A binder at this site on the gammaproteobacterial protein CdiI faces a mixed chemical problem. The target's strands present leucines and aromatic rings, which are favorable to bury, but among and beside them lie an arginine and several acidic side chains, which give up their water reluctantly unless offered a partner. The binder here is a nanobody, a single antibody domain with three recognition loops, CDR1, CDR2 and CDR3.

The target sequence is: MKELFEVIFEGVNTSRLFFLLKEIESKSDRIFDFNFSEDFFSSNVNVFSELLIDSFLGFNGDLYFGVSMEGFSVKDGLKLPVVLLRVLKYEGGVDVGLCFYMNDFNSAGKVMLEFQKYMNGISADFGFENFYGGLEPASDQETRFFTNNRLGPLL

The starting nanobody is: EVQLVESGGGLVQPGGSLRLSCAASGFIFFSHDWSWVRQAPGKGLEWVATIGVLPGYIDYVDSVKGRFTISRDNAKKSLYLQMNSLRAEDTAVYYCAKPRGGYYYFDYRGQGTLVTVSS

Predicted complex (target, then binder):
């Protein structure tokens, strides 16, 4: 069985959310299969739009949506076949996550180091409080590969 | 706050079919893998099938391949198991479960639904 891993942008600046999502989308070949936790948007959705994100942010209460991304390039020469992007809004803020499968921990570790570099590299432009990666759920610190610029415990 | 409720079990003859359902609440359903596990009388838990968050990520224990089909409906927050060509050895309490750590153990499971395959 394959293991499910994720990386999280925690505490995303909501004024930058649309642009962060477009930045992440730009690393993929295409997006598909939008899923919503609530019925907050009335049209079929096949793209990120400012209207979609404004509606998401304007909804009163906790709200989540997800979308699949095909051909996600962590860096040149390192491509994940499919990644689930999820956006979670709660009273304390907004988190953005990327979920993906890996066959083994060594391969996952290499991917996680490249994700850490990517997330650190865009942090000044998009503003988020923390970034981390690990086994799903990456909120469990015991199974993380990194938190911000610190490695471990799995690396 | 979180809850998993299985249904659809019952008594069926060998070769028959049943469809199990699992309703999930309190979860971000679309963002998790979901599994069926079963426990035969006097036995430990056996993993049966898992359906992943991403399309095409489905796996089964060898003994049910070709007979059972796992599916999910994210809009209805529901997990399903279509069981065809049932055999006596499929008799068990079936649970839907949220896997963790590569399917080696499960964070949550419901109360289960009994499937009895008997002539």
């Amino acid at each position: 069985m394959k293991e499910l891993f994720e990386v999280i942008f925690e505490g995303v600046n909501t004024s930058r959310l649309f642009f962060l999502l477009k930045e992440i989308e730009s690393k993929s070949d295409r997006i598909f299969d939008f899923n919503f936790s609530e019925d907050f948007f009335s049209s079929n959705v096949n793209v990120f739009s400012e209207l979609l994100i404004d509606s998401f942010l304007g909804f009163n209460g906790d709200l989540y949506f997800g979308v699949s991304m095909e051909g996600f390039s962590v860096k040149d020469g390192l491509k994940l076949p499919v990644v689930l992007l999820r956006v979670l809004k709660y009273e304390g803020g907004v988190d953005v996550g990327l979920c993906f499968y890996m066959n083994d921990f060594n391969s996952a570790g290499k991917v996680m180091l490249e994700f850490q570099k990517y997330m650190n590299g865009i942090s000044a432009d998009f503003g988020f409080e923390n970034f981390y990666g690990g086994l799903e759920p990456a909120s469990d610190q015991e199974t993380r590969f990194f938190t911000n610029n610190r490695l471990g415990p799995l690396l | 706050e979180v809850q998993l409720v299985e249904s659809g079990g019952g008594l069926v003859q060998p070769g028959g079919s049943l469809r199990l359902s699992c309703a999930a609440s309190g979860f971000i359903f679309f963002s998790h893998d979901w599994s069926w596990v079963r426990q035969a009388p006097g036995k430990g838990l056996e993993w049966v099938a898992t359906i992943g968050v991403l399309p095409g990520y489905i796996d089964y224990v060898d003994s049910v391949k070709g007979r059972f089909t796992i599916s999910r409906d994210n809009a209805k927050k529901s997990l399903y198991l279509q069981m065809n060509s049932l055999r006596a050895e499929d008799t068990a309490v079936y649970y839907c479960a949220k896997p963790r750590g590569g399917y080696y153990y499960f964070d949550y499971r419901g109360q289960g639904t009994l499937v009895t395959v008997s002539s």

Residues are numbered sequentially along each chain, not by an antibody convention. All structures and outcomes here come from computation, and none from measurement. Each round alters the baseline, meaning the best design so far, and only changes that improve on it are carried forward.

Round 1. With p.Phe30Leu, the binder may well hold the target much as before, according to the prediction. In CDR1, Phe30 lies against target Asn35, Tyr64, Phe65 and Gly66. Leucine keeps Tyr64 and otherwise shifts to target Phe36 and Ser37. The loop's contacts also rearrange: binder Phe27 reaches target Tyr64 and Leu88, while binder Ser31 loses its hydrogen bond to target Arg86. Gains and losses seem to cancel, and the baseline stays.

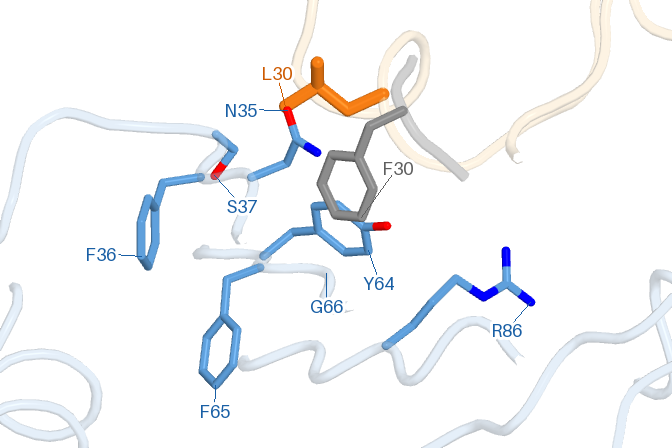
The change p.Phe30Leu, with the old side chain gray, the new one orange, and target residues including Ser37 and Tyr64 blue. Here and below, any dashes link polar atoms that lie close in one sampled model; the text counts only contacts that most of the models share.

Round 2. For p.Ser31Gly + p.Tyr103Phe, the computed verdict is an equivalent binder. Glycine in CDR1 gives up serine's packing against target Arg86 but hydrogen-bonds to it through the backbone. In CDR3, Tyr103 rests on target Met1, whereas phenylalanine finds no lasting partner. New interactions, including a salt bridge from binder Lys98 to target Glu136, may compensate. Neither change is kept.

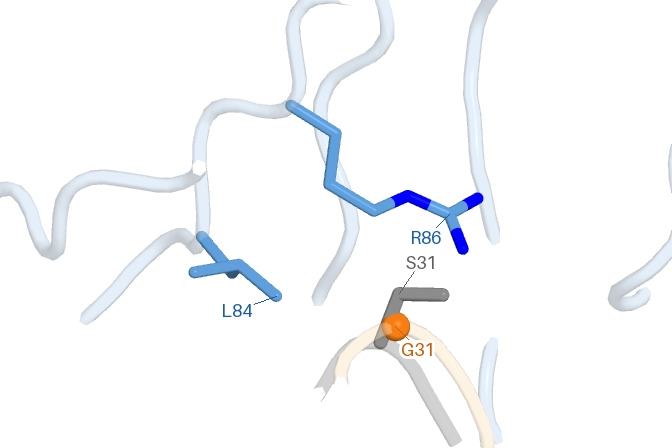
The change p.Ser31Gly beside target Leu84 and Arg86.

Round 3. Following p.Ser31Tyr + p.Leu54Phe, the target is expected to be bound less well than by the baseline. Binder Ser31 contacts target Arg86, and Leu54 in CDR2 fits against target Val82, Val83, Leu84 and Tyr101. The variant cannot be placed reliably, so its contacts are unknown. Either added ring could crowd the interface, and both are dropped.

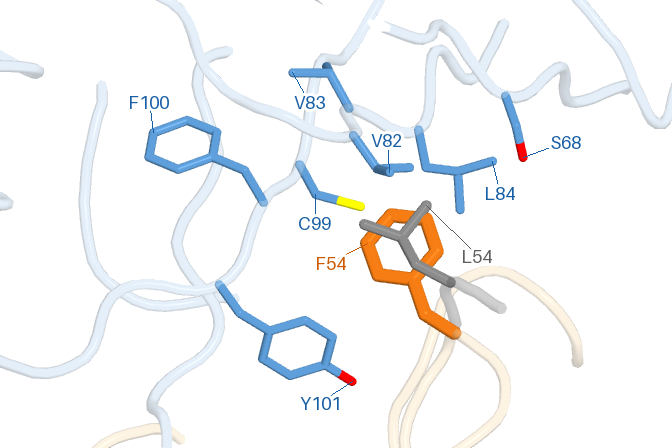
The change p.Leu54Phe with target Val82, Leu84 and Tyr101.

Round 4. The p.Gly52Asp + p.Tyr104Gly variant's modelled grip is looser than before. In the baseline, Gly52 of CDR2 just grazes target Tyr101, as Tyr104 of CDR3 does target Glu3. Such faint contacts explain little, and the variant yields no trustworthy structure. Either residue might instead support the shape of its loop. The baseline stands.

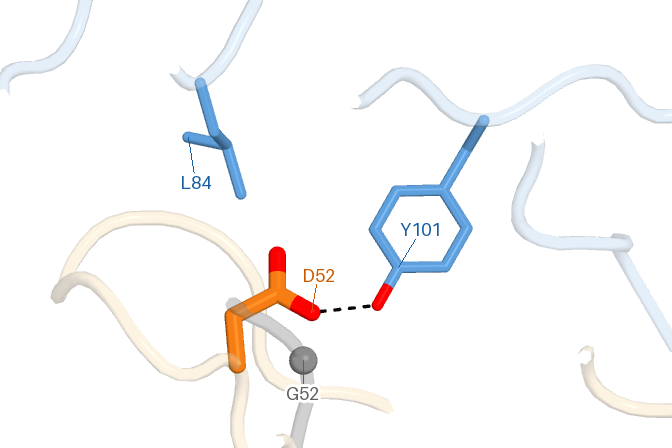
The change p.Gly52Asp near target Leu84 and Tyr101.

Round 5. The changes are p.Phe30Arg + p.Gly102Arg, and predicted binding worsens. One removes the CDR1 ring beside target Tyr64, and the other replaces a CDR3 glycine whose backbone hydrogen-bonds to target Glu3. Where the arginines would sit is unresolved. Long, charged side chains may be hard to accommodate at either spot, and the pair is discarded.

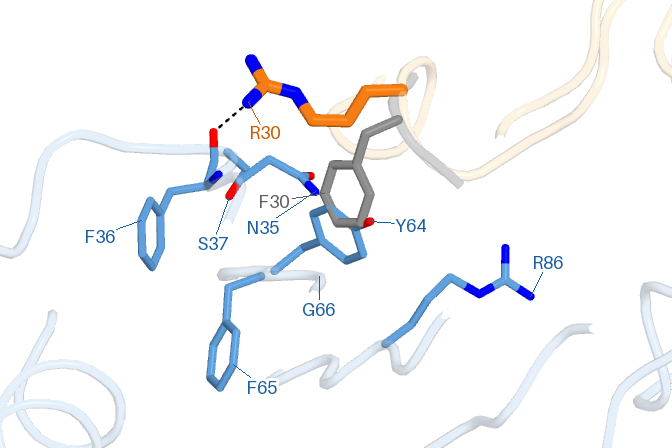
The change p.Phe30Arg with target Asn35, Tyr64 and Arg86.

Round 6. With p.Ile28Val + p.Gly52Tyr, the binder likely ranks below the baseline in predicted affinity. Valine shortens a CDR1 side chain that leans on target Tyr64 and Leu88, while tyrosine adds a ring close to target Tyr101. No dependable arrangement emerges, and neither is kept. Both replacements of binder Gly52 occur in poorer variants, hinting at limited room, though each has a companion change.

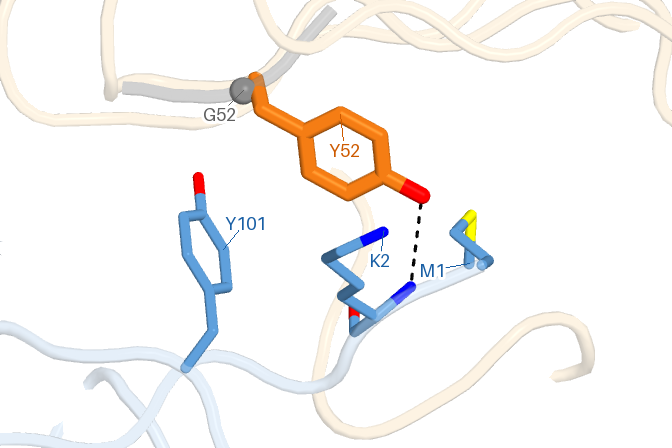
The change p.Gly52Tyr near target Met1, Lys2 and Tyr101.

Round 7. With p.Arg100Lys, the binder is predicted to bind about as avidly as before. Arg100 in CDR3 forms a salt bridge with target Asp140, and lysine reproduces it. In this setting, a positive charge on a flexible chain appears sufficient. The baseline retains arginine.

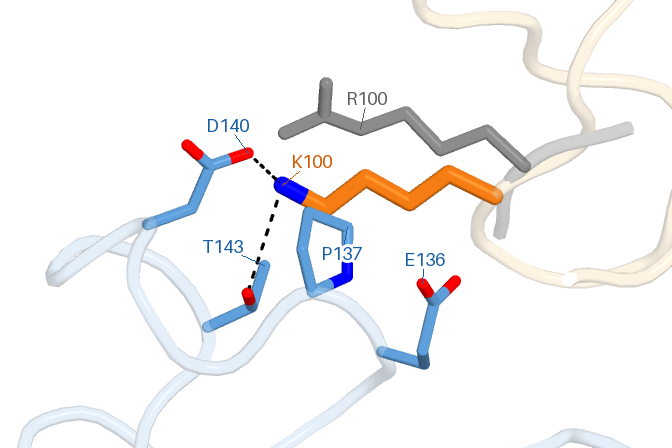
The change p.Arg100Lys with target Glu136 and Asp140.

Round 8. For p.Phe30Val + p.Arg100Thr, the computed verdict is an impaired binder. Valine offers less surface than phenylalanine to the patch around target Tyr64, and neutral threonine cannot form a salt bridge with target Asp140. Either loss could matter, but the modelled complex is too uncertain to show new contacts. Both changes are set aside.

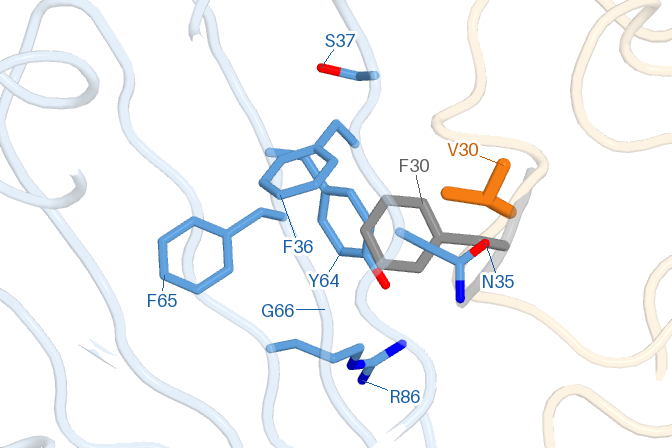
The change p.Phe30Val beside target Asn35, Tyr64 and Phe65.

Round 9. Following p.Phe30Glu + p.His32Gln, the target is expected to be bound about as well as by the baseline. Glutamate lies against target Ser37 and Tyr64. Further along CDR1, His32 hydrogen-bonds to target Glu136, which glutamine only brushes, but binder Lys98 gains a salt bridge there. Position 30 thus seems not to require a ring, a caution against blaming it alone for rounds 5 and 8. The baseline is unchanged.

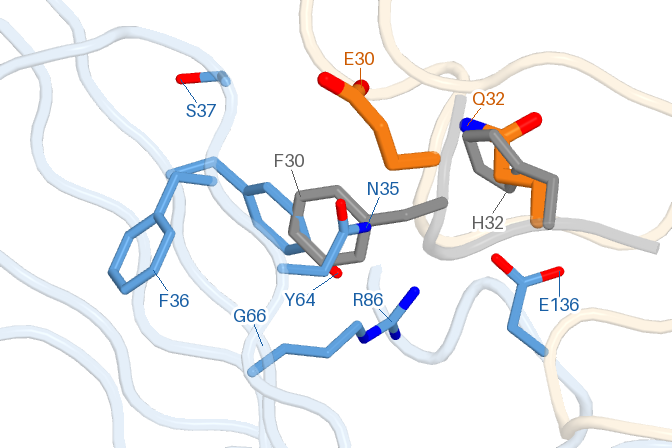
The changes p.Phe30Glu + p.His32Gln with target Ser37, Tyr64 and Glu136.

Round 10. The p.Val53Ile + p.Tyr103Phe variant's predicted grip is tighter than before. In CDR2, isoleucine preserves valine's packing with target Leu4, Leu84 and Tyr101 and its backbone hydrogen bond to Tyr101, and also reaches target Cys99. Position 103 again loses target Met1, and binder Phe30 gains target Leu84 as binder Leu54 loses it. Fuller hydrophobic packing is a plausible explanation, although neither change is tested alone. Both enter the baseline.

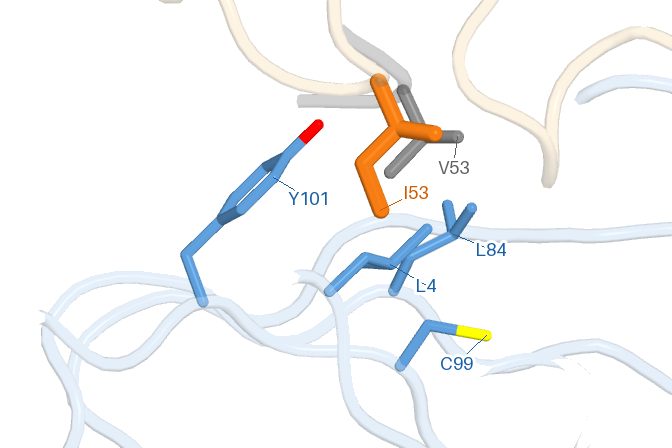
The change p.Val53Ile among target Leu4, Leu84, Cys99 and Tyr101.

Round 11. The change is p.Tyr57Val, and computed binding improves. Tyr57 in CDR2 contacts target Lys2 and Tyr101. Valine keeps Tyr101, and binder Asp33 now meets target Leu4. This gain belongs to a single change, perhaps because a smaller side chain lets neighboring residues settle closer. Val57 is carried forward.

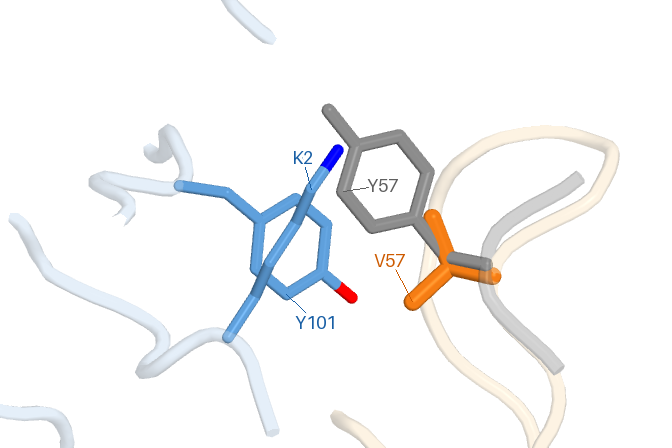
The change p.Tyr57Val beside target Lys2 and Tyr101.

Round 12. With p.Leu54Ile + p.Arg100Lys, the binder is expected to rank below the baseline. Isoleucine touches target Val82 and Tyr101 just as leucine does. Binder Arg100, however, now packs against and forms salt bridges with both target Asp140 and Glu142, whereas lysine retains only the Asp140 bridge. That may explain the contrast with round 7, though isoleucine's different branching could also contribute. Neither is adopted.

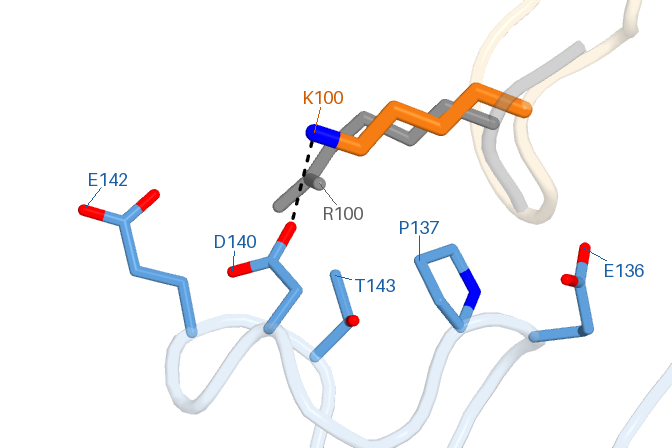
The change p.Arg100Lys with target Asp140 and Glu142.

Round 13. With p.Phe27Asp + p.Gly102Tyr, the prediction is that the binder may well bind less avidly. In CDR1, aspartate loses phenylalanine's light contact with target Tyr64. In CDR3, tyrosine reaches target Phe105 and Leu135, but glycine's backbone hydrogen bond to target Glu3 disappears. The new packing apparently fails to repay the losses, so the baseline stays.

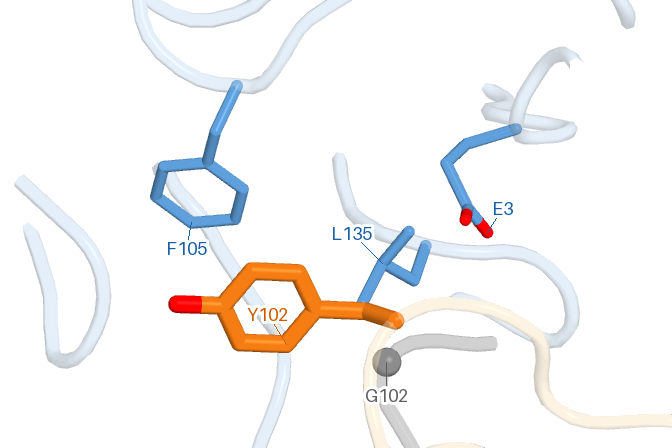
The change p.Gly102Tyr with target Glu3, Phe105 and Leu135.

Round 14. For p.Ser31Ala + p.His32Lys, the computed verdict is an improved binder. Alanine exchanges serine's hydrogen bond to target Arg86 for glancing contacts with target Leu4, Leu84, Arg86 and Cys99. Lysine replaces histidine's hydrogen bond to target Glu136 with a salt bridge, although it also approaches the positive Arg86. Binder Phe29 gains a backbone hydrogen bond to target Tyr64, and binder Phe103 meets target Glu3. Together these gains seem to outweigh the repulsion, and both changes join the baseline.

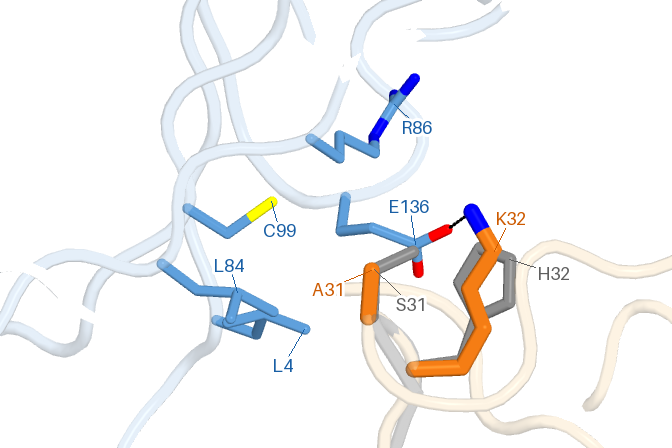
The changes p.Ser31Ala + p.His32Lys near target Leu84, Arg86 and Glu136.

Round 15. Following p.Ile53Phe + p.Asp107Leu, the target is predicted to be bound far worse than by the baseline. Phenylalanine may overfill the space that isoleucine occupies among target Leu4, Leu84, Cys99 and Tyr101. Asp107 in CDR3 sits near the target's like-charged Glu136 and Asp140, so removing it looks helpful, yet it might support its own loop. With no credible placement of the variant, the cause remains open. Both are rejected.

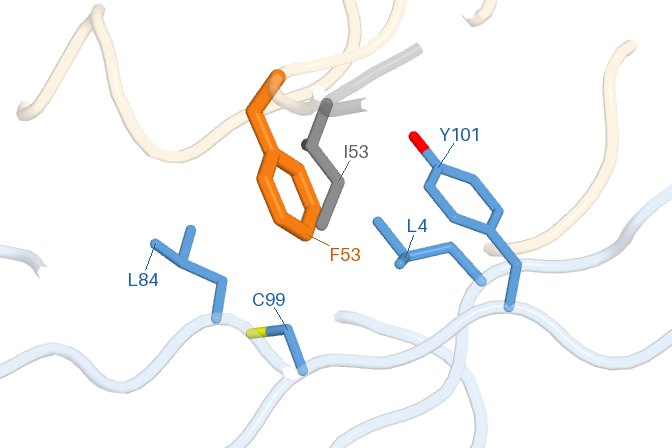
The change p.Ile53Phe among target Leu4, Leu84, Cys99 and Tyr101.

Round 16. The p.Ile53Met variant's modelled grip is looser than before. Methionine has the same partners as isoleucine, so its own contacts do not explain the decline. Elsewhere, binder Phe27 loses a backbone hydrogen bond to target Tyr64, and binder Phe103 leaves target Glu3. The stiffer, branched isoleucine may seat the binder better, and it remains.

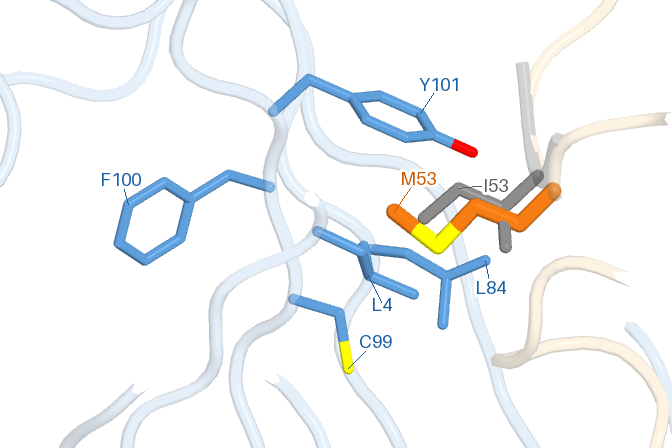
The change p.Ile53Met with target Leu4, Leu84, Cys99 and Tyr101.

Round 17. The changes are p.Ile28Asn + p.Asp33Glu, and predicted binding worsens greatly. Binder Ile28 covers target Tyr64, Arg86 and Leu88, whereas asparagine keeps only Arg86, adding a hydrogen bond. Also in CDR1, glutamate retains aspartate's contacts with target Leu4 and Tyr101. Despite some new packing nearby, binder Phe27, Phe30 and Thr50 lose interactions with target Tyr64, Asn35 and Met1, respectively. Lost hydrophobic cover or the longer acid could be responsible, and neither change is kept.

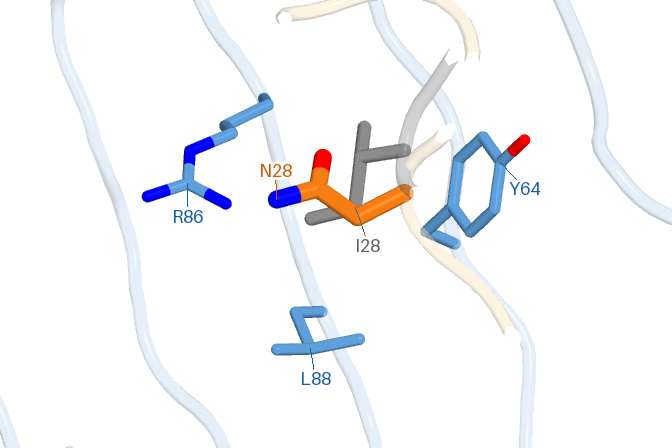
The change p.Ile28Asn beside target Tyr64, Arg86 and Leu88.

The best design is therefore that of round 14, carrying p.Ser31Ala + p.His32Lys + p.Val53Ile + p.Tyr57Val + p.Tyr103Phe. It is predicted to bind far better than the starting nanobody, and its interface is modelled with moderate confidence.

Its sequence is: EVQLVESGGGLVQPGGSLRLSCAASGFIFFAKDWSWVRQAPGKGLEWVATIGILPGVIDYVDSVKGRFTISRDNAKKSLYLQMNSLRAEDTAVYYCAKPRGGFYYFDYRGQGTLVTVSS

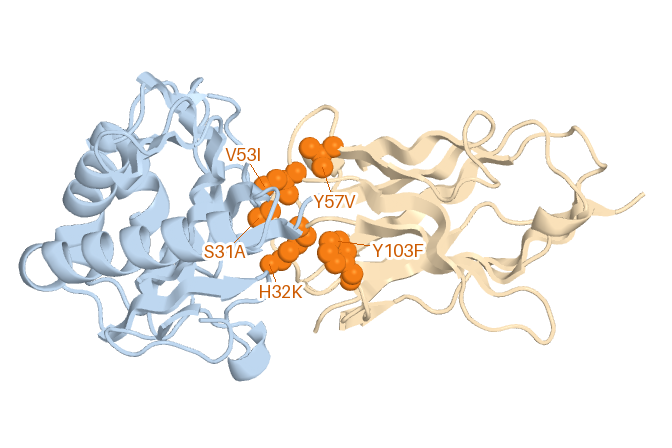
The whole final complex, with the target pale blue, the binder pale orange, and side chains that differ from the start as orange spheres.

The predictions favor a binder with closely fitted aliphatic side chains in CDR2. Isoleucine at position 53 suits the patch formed by target Leu4, Leu84, Cys99 and Tyr101 better than methionine does. Beside it, Leu54 and a compact Val57 cover target Tyr101, to which binder Asp33 hydrogen-bonds. In CDR1, the favored design keeps hydrophobic Ile28 against target Tyr64 and Leu88 and pairs a small Ala31 with Lys32, while position 30 is more tolerant than its broad contacts suggest. The target's acidic edge is met by positive charge: binder Lys32 and Lys98 face Glu136, and binder Arg100 spans Asp140 and Glu142.

The predictions discourage aromatic bulk at binder positions 31, 52, 53 and 54, replacing Gly52 or Gly102, shortening Ile28 or making it polar, lengthening Asp33, and removing the charge at position 100. These warnings all come from paired changes, so they are less certain than the preferences for isoleucine over methionine at 53 and valine over tyrosine at 57.